Designing a nanobody against a bacterial DUF4248 protein

The target is a bacterial DUF4248 domain-containing protein.

Target sequence: MKQEEPKFELRGYTTKELTKMYKCSYKTWRTWIDPHKDKIGERRGHTYTIIQVKCIVDILGYPDLDAA

Starting nanobody, numbered sequentially along the chain: QVQLQESGGGLVQAGGSLRLSCAASGNIYIVLPMGWYRQAPGKERELVASIADTGITNYADSVKGRFTISRDNAKNTVYLQMNSLKPEDTAVYYCAAAAAPEGSVTPDRIIVSYYWGQGTQVTVSS

The two are predicted to dock like this:
Amino acid sequence: MKQEEPKFELRGYTTKELTKMYKCSYKTWRTWIDPHKDKIGERRGHTYTIIQVKCIVDILGYPDLDAA
Amino acid sequence: QVQLQESGGGLVQAGGSLRLSCAASGNIYIVLPMGWYRQAPGKERELVASIADTGITNYADSVKGRFTISRDNAKNTVYLQMNSLKPEDTAVYYCAAAAAPEGSVTPDRIIVSYYWGQGTQVTVSS
């Protein structure tokens, strides 16, 4: 049985958008991201590019799809 | 459009090992990260391990050093080798993948859907 499938647009996002998607604080976000800074690269201003977002998703796994 | 087929769960004694497999099939443009989540009764589902199409891995702290994730990109299949199993590893393990079906790609974005397997029970007895 299939429900409505959630979708994720793999595109550029701000840090604020990503913390919402991962349901974490900015402090927690930094603890997750900082060890992988070499792979992810620097933000451009306050936004991650599509390539950086793909790298983040590759490292962190999927954002939580289900809000119970 | 995309189906995930899990196998390899079961009952094992503490300290033992299991190997889970999950194959993705269907009308696929690309399969991006694949991985495993688990959910024990009365608890929230949690990430166990994930592996990108590029090979980048991620593990929950509770399984680091004991579990190893790998993938075969030619078969769109992910494997989870679970060693040194503990009773607290008991849960339903769900395969998950982020994948883009055919026709979901533009130059500036890819629409990625999340797909889930049916779950396979892993029970670790003391």

All structures here are predicted, and every verdict on binding is computed from their interfaces rather than measured.

Round 1 makes the substitution Ser113Asn in the nanobody's CDR3, which is predicted to improve binding greatly. The starting design cannot be placed reliably on the target, whereas the variant settles into a defined position with Asn113 against target Lys7. The longer amide side chain may suit this polar neighbor, though that contact alone hardly explains so large a gain. This variant becomes the parent, the design on which further substitutions are made.

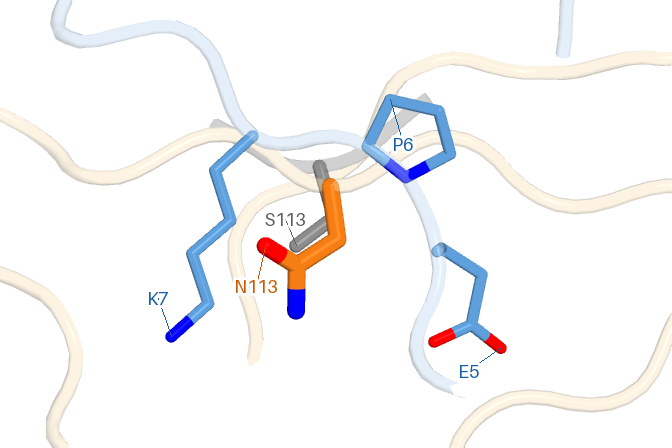
Ser113Asn near target Glu5, Pro6 and Lys7, with the old side chain in gray, the new one in orange and target residues in blue. Only one of the repeated predictions is pictured each time, with dashes for its possible hydrogen bonds; the text follows the consensus of the predictions, so the two can differ.

Round 2 combines Ile56Val and Asn58Gly in CDR2, and the pair is expected to hurt badly. In the parent, both residues only graze target Asp58 and Ile59. With one shortened and the other stripped of its side chain, the complex has no dependable arrangement. These light contacts may matter, or glycine may loosen the loop, but the two effects cannot be separated.

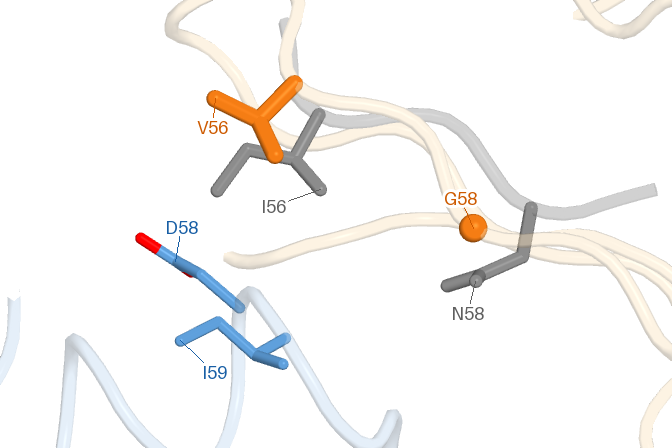
Ile56Val and Asn58Gly beside target Asp58 and Ile59.

In round 3, Thr54Ile in CDR2 is predicted to impair binding. Thr54 forms a hydrogen bond with target Asp58, while isoleucine can only rest against it. Framework Arg45 also loses its hydrogen bond to the backbone of target Ala68. A carboxylate is probably better served by a hydroxyl than by a hydrocarbon, and the parent keeps threonine.

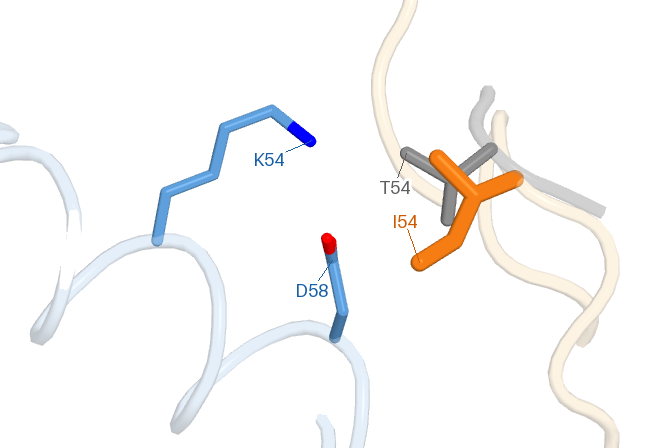
Thr54Ile with target Lys54 and Asp58.

Round 4 tries Leu32Tyr in CDR1, a change expected to hurt severely. Leu32 lies against target Tyr62, and the tyrosine variant has no well-defined binding position. Tyrosine brings both a ring and a polar hydroxyl, and this result alone does not show which is the trouble.

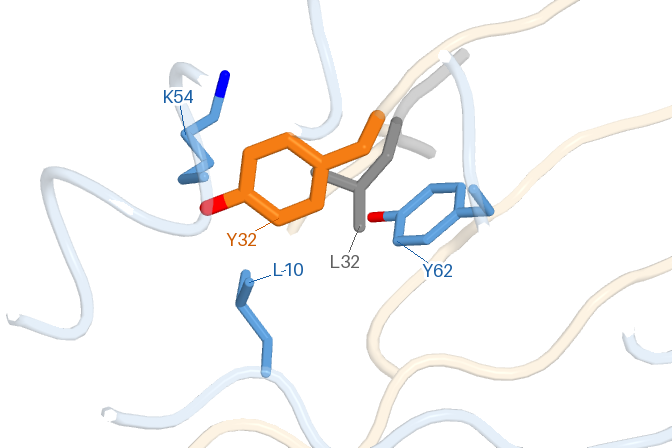
Leu32Tyr among target Leu10, Lys54 and Tyr62.

Ala96Leu and Tyr114Gly, both in CDR3, make up round 5 and are predicted to impair binding greatly. Ala96 only brushes target Leu65, but Tyr114 nestles among target Pro6, Phe8, Tyr62, Asp64, Leu65 and Ala68. It also pairs backbone to backbone with Pro6 and hydrogen bonds to the backbone of Pro63. The variant cannot be docked with any certainty. Removing so well-connected a ring is the likelier cause, although crowding by Leu96 may contribute.

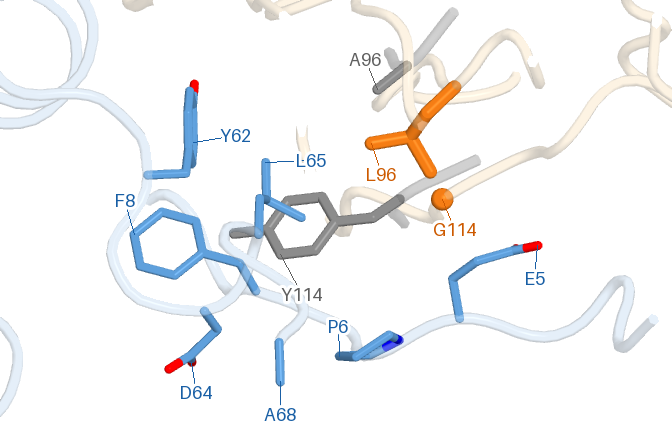
Tyr114Gly and Ala96Leu with target residues including Pro6, Phe8, Tyr62 and Leu65.

Round 6 returns to CDR3 position 113 with Asn113Thr, which is expected to hurt. Threonine still touches target Lys7, but contacts disappear elsewhere: binder Tyr37 leaves target Asp66, Tyr114 leaves Ala68, and Thr54 loses its hydrogen bond to Asp58. Position 113 may therefore influence how the whole nanobody sits. Asparagine, which fares better than either small hydroxyl residue, stays.

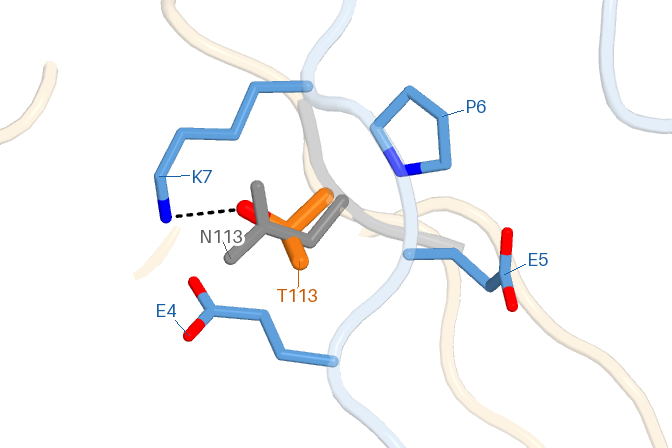
Asn113Thr alongside target Glu4, Glu5, Pro6 and Lys7.

For Asp53Tyr, the CDR2 substitution of round 7, the prediction is greatly impaired binding. Asp53 forms a salt bridge with target Lys54, while also lying near the like charge of target Asp58. Tyrosine removes both attraction and repulsion, and the predicted complex becomes unreliable. The salt bridge may be worth more than the repulsion costs, or the ring may simply not fit.

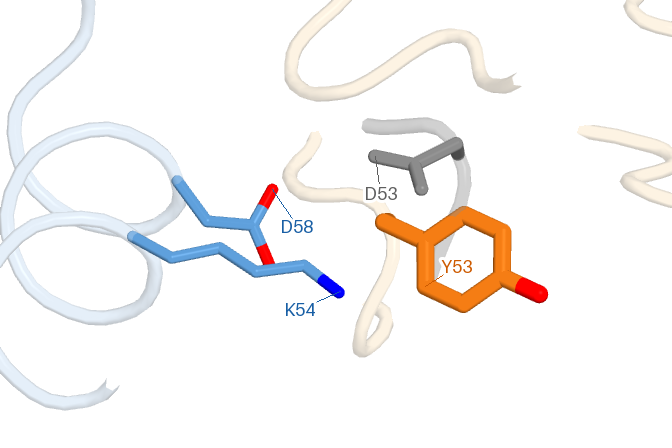
Asp53Tyr next to target Lys54 and Asp58.

Round 8 pairs Asp108Asn with Tyr114Leu in CDR3, and together they are expected to hurt considerably. Asp108 has only marginal contact with target Leu10, Arg11 and Ile50. Leucine at 114 remains hydrophobic but lacks the flat ring that lies among target Pro6, Phe8, Tyr62 and Leu65. No convincing complex emerges. Suspicion again falls on position 114, though the lost charge at 108 is not cleared.

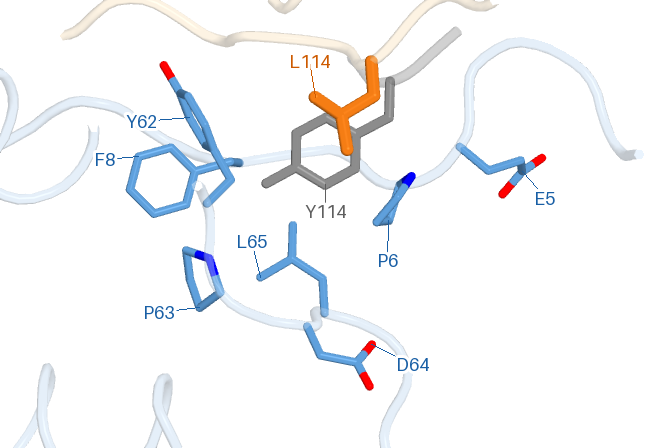
Tyr114Leu with target residues including Pro6, Phe8, Tyr62, Pro63 and Leu65.

In round 9, Asp53Gln is predicted to impair binding sharply. Glutamine is polar and much slimmer than tyrosine, yet the nanobody again finds no settled position. A neutral amide cannot reproduce the salt bridge to target Lys54, which suggests that the missing charge matters more than aromatic bulk.

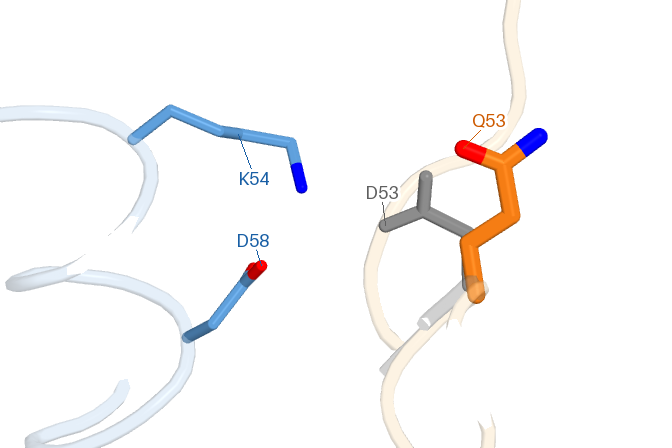
Asp53Gln, laid onto the parent's pose, with target Lys54 and Asp58.

Round 10 joins Leu32Phe in CDR1 to Thr54Lys in CDR2, a combination expected to hurt greatly. The parent's Leu32 touches target Tyr62 and its Thr54 hydrogen bonds to target Asp58, but the variant's placement is too uncertain to assign contacts. Lysine might seem a good partner for Asp58, although it would also bring a long, positive side chain near target Lys54. This round alone cannot say which substitution is responsible.

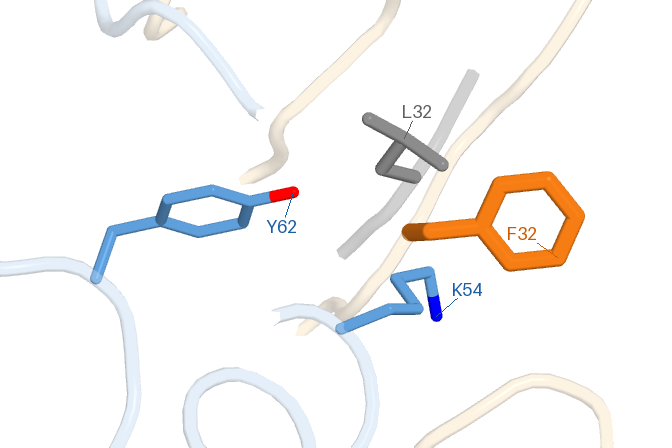
Leu32Phe with target Lys54 and Tyr62.

Asp53Phe follows in round 11 and is predicted to impair binding severely. Phenylalanine offers no charge to target Lys54, and the model of the complex is again indefinite. Neutral replacements have now fared poorly whether polar or nonpolar, supporting the inference that the salt bridge is needed. The parent retains Asp53.

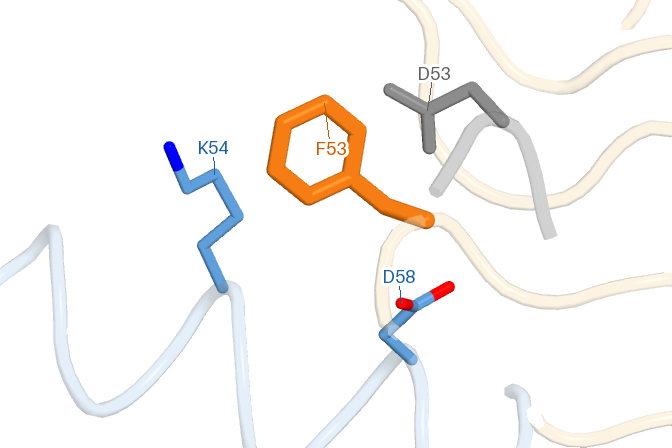
Asp53Phe beside target Lys54 and Asp58.

Round 12 tests Tyr114Ile alone, and it is expected to hurt a great deal. Tyrosine's broad contact with target Phe8, Tyr62, Leu65 and their neighbors gives way to a complex with no trustworthy orientation. With no second substitution to share the blame, hydrophobicity alone appears insufficient here. A branched side chain probably cannot match the ring's shape or its hydroxyl's capacity for hydrogen bonding.

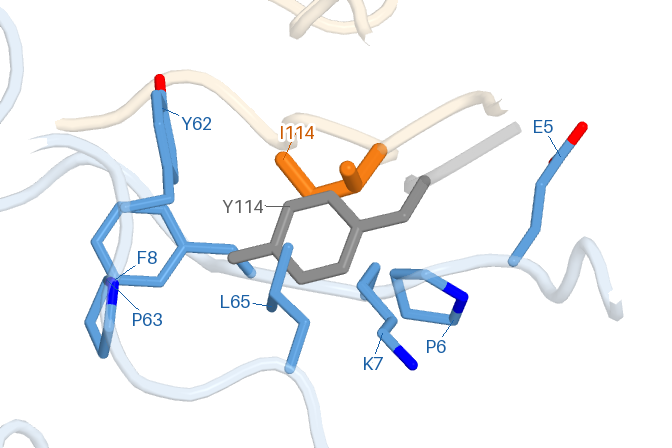
Tyr114Ile with target residues including Pro6, Phe8, Tyr62, Pro63 and Leu65.

In round 13, Leu32Phe is made on its own and is predicted to improve binding. Where leucine touches only target Tyr62, phenylalanine also reaches Leu10 and Lys54. The ring plausibly covers more nonpolar surface, including the hydrocarbon part of the lysine. In hindsight, Thr54Lys is the probable culprit in round 10, and the hydroxyl is the likely problem with tyrosine in round 4. The Phe32 variant becomes the parent.

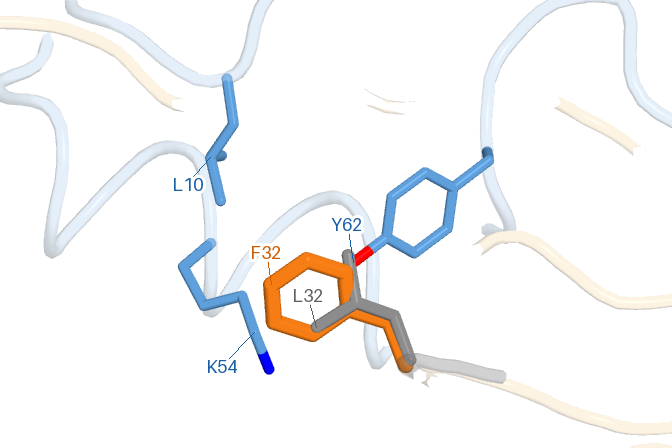
Leu32Phe among target Leu10, Lys54 and Tyr62.

Round 14 introduces Pro33Thr in CDR1 with Tyr114Leu in CDR3, and the pair is expected to hurt. Thr33 keeps proline's contact with target Tyr62. Leu114, however, merely skims target Glu5 and Pro6, giving up tyrosine's contacts with Phe8 and Tyr62 through Leu65, including the hydrogen bond to the Pro63 backbone. Binder Ile56 gains contact with target Ile59, but Phe32 leaves Tyr62, Arg109 leaves Arg11, and Arg45 loses its hydrogen bond to the Asp66 backbone. The contacts point mainly to position 114, without proving it.

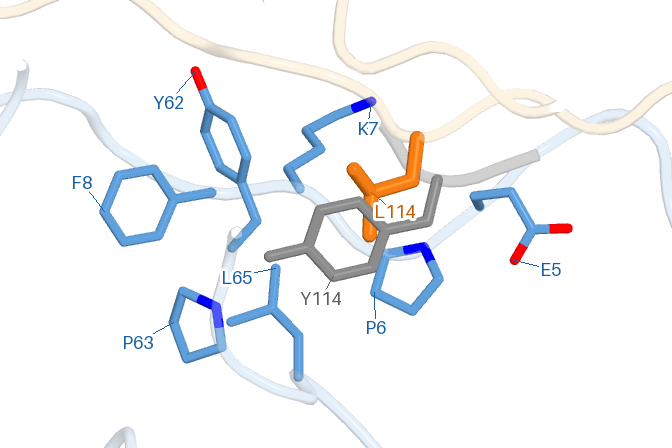
Tyr114Leu with target residues including Glu5, Pro6, Phe8, Tyr62 and Leu65.

With Tyr114Ala in round 15, binding is predicted to be greatly impaired. Of tyrosine's partners on the target, the methyl group keeps only Leu65. The hydrogen bond to Pro63 disappears, as does the one from binder Arg45 to the Asp66 backbone. Even with Phe32 present, the interface seems to depend on Tyr114 filling this site, and the parent is unchanged.

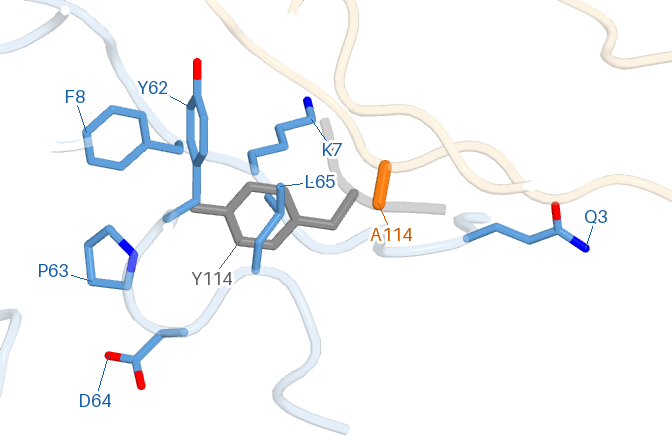
Tyr114Ala with target residues including Phe8, Tyr62, Pro63, Asp64 and Leu65.

Round 16 combines Pro33Tyr in CDR1 with Ala99Val in CDR3, which together are expected to help. Pro33 touches only target Tyr62, whereas Tyr33 extends to Gly61 and Leu65 as well. Position 99 has no consistent target contact before or after. The gain comes despite binder Phe32 parting from target Tyr62 and Tyr37 from Asp66. The new ring's wider coverage is a plausible explanation, but Val99 could help by shaping its loop. Both substitutions pass into the new parent.

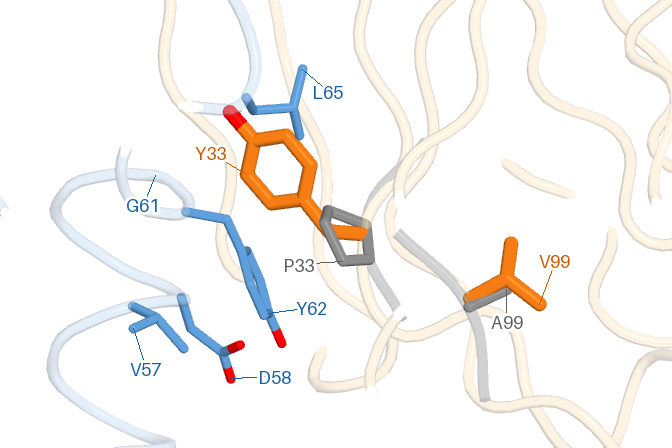
Pro33Tyr and Ala99Val with target Val57, Asp58, Gly61, Tyr62 and Leu65.

In round 17, Phe32Trp in CDR1 and Ile110Val in CDR3 are predicted to impair binding. Trp32 keeps the contact with target Lys54 but loses Leu10. Val110 preserves both isoleucine's backbone hydrogen bond and its packing with Leu10, yet its neighbors Arg109 and Ile111 lose touch with target Arg11 and Glu9, respectively. Either the larger ring or the smaller aliphatic side chain could unsettle this stretch of CDR3, and neither is kept.

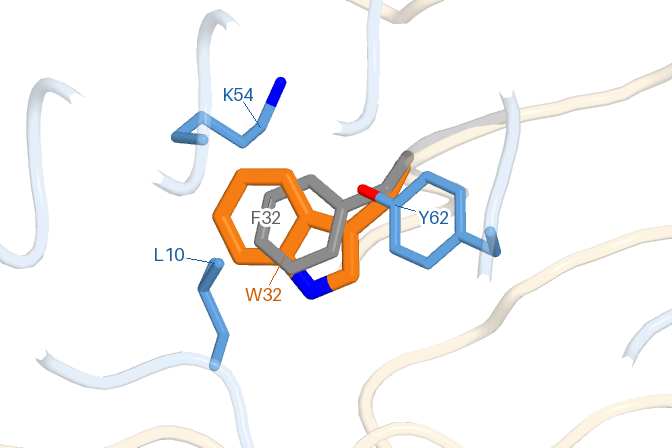
Phe32Trp with target Leu10, Lys54 and Tyr62.

Round 18 makes Val112Ile in CDR3, which is expected to leave binding essentially unchanged. Like valine, isoleucine pairs with the backbone of target Phe8 and sits against Phe8 and Tyr62. It also reaches Leu10, but binder Phe32 loses that same contact, while Tyr37 regains target Asp66. The extra carbon seems to redistribute packing without net benefit, so the parent keeps valine.

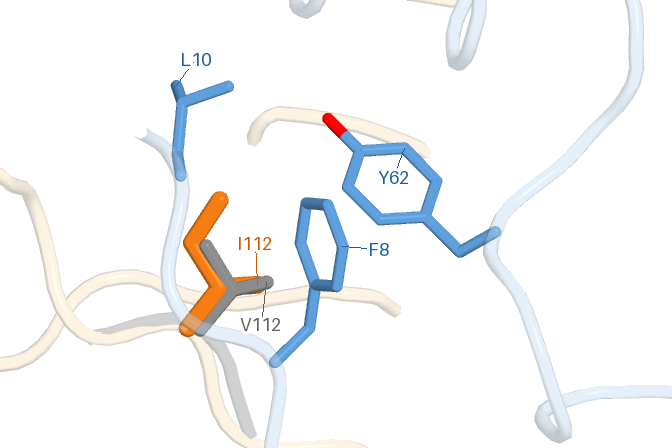
Val112Ile with target Phe8, Leu10 and Tyr62.

The best design overall is the parent from round 16, carrying Leu32Phe, Pro33Tyr, Ala99Val and Ser113Asn. Its interface is modelled with confidence, and it is predicted to bind far better than the starting nanobody.

Final sequence: QVQLQESGGGLVQAGGSLRLSCAASGNIYIVFYMGWYRQAPGKERELVASIADTGITNYADSVKGRFTISRDNAKNTVYLQMNSLKPEDTAVYYCAAAVAPEGSVTPDRIIVNYYWGQGTQVTVSS

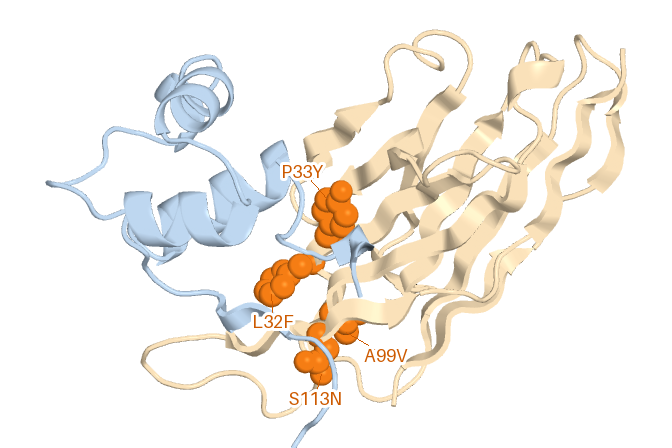
The whole final complex, with the target in pale blue, the nanobody in pale orange and the side chains that differ from the start as orange spheres.

The predictions favor a binder that pairs with the target's strand and covers the neighboring nonpolar surface with well-fitted rings. In CDR3, Ile110 and Val112 make backbone hydrogen bonds with target Leu10 and Phe8 while laying branched side chains against them, and isoleucine serves equally well at 112. Tyr114 spans target Pro6, Phe8 and Tyr62 through Leu65, and every design that replaces it fares worse. Asparagine is preferred at 113, although it has no clear target contact in the final model.

In CDR1, the predictions favor phenylalanine at 32, against target Leu10 and Lys54, and support tyrosine at 33, over Gly61, Tyr62 and Leu65, though only as tested with Val99. CDR2 calls for polar partners: Asp53 for the charge of target Lys54 and the Thr54 hydroxyl for target Asp58, with binder Ile56 and Asn58 meeting target Ile59. Framework Tyr37, Arg45 and Trp116 complete the interface around target Leu65 and Asp66.

The changes to avoid, on these predictions, are a neutral residue at 53, isoleucine or probably lysine at 54, tyrosine and possibly tryptophan at 32, a small or aliphatic residue at 114, and trimming positions 56 and 58 together.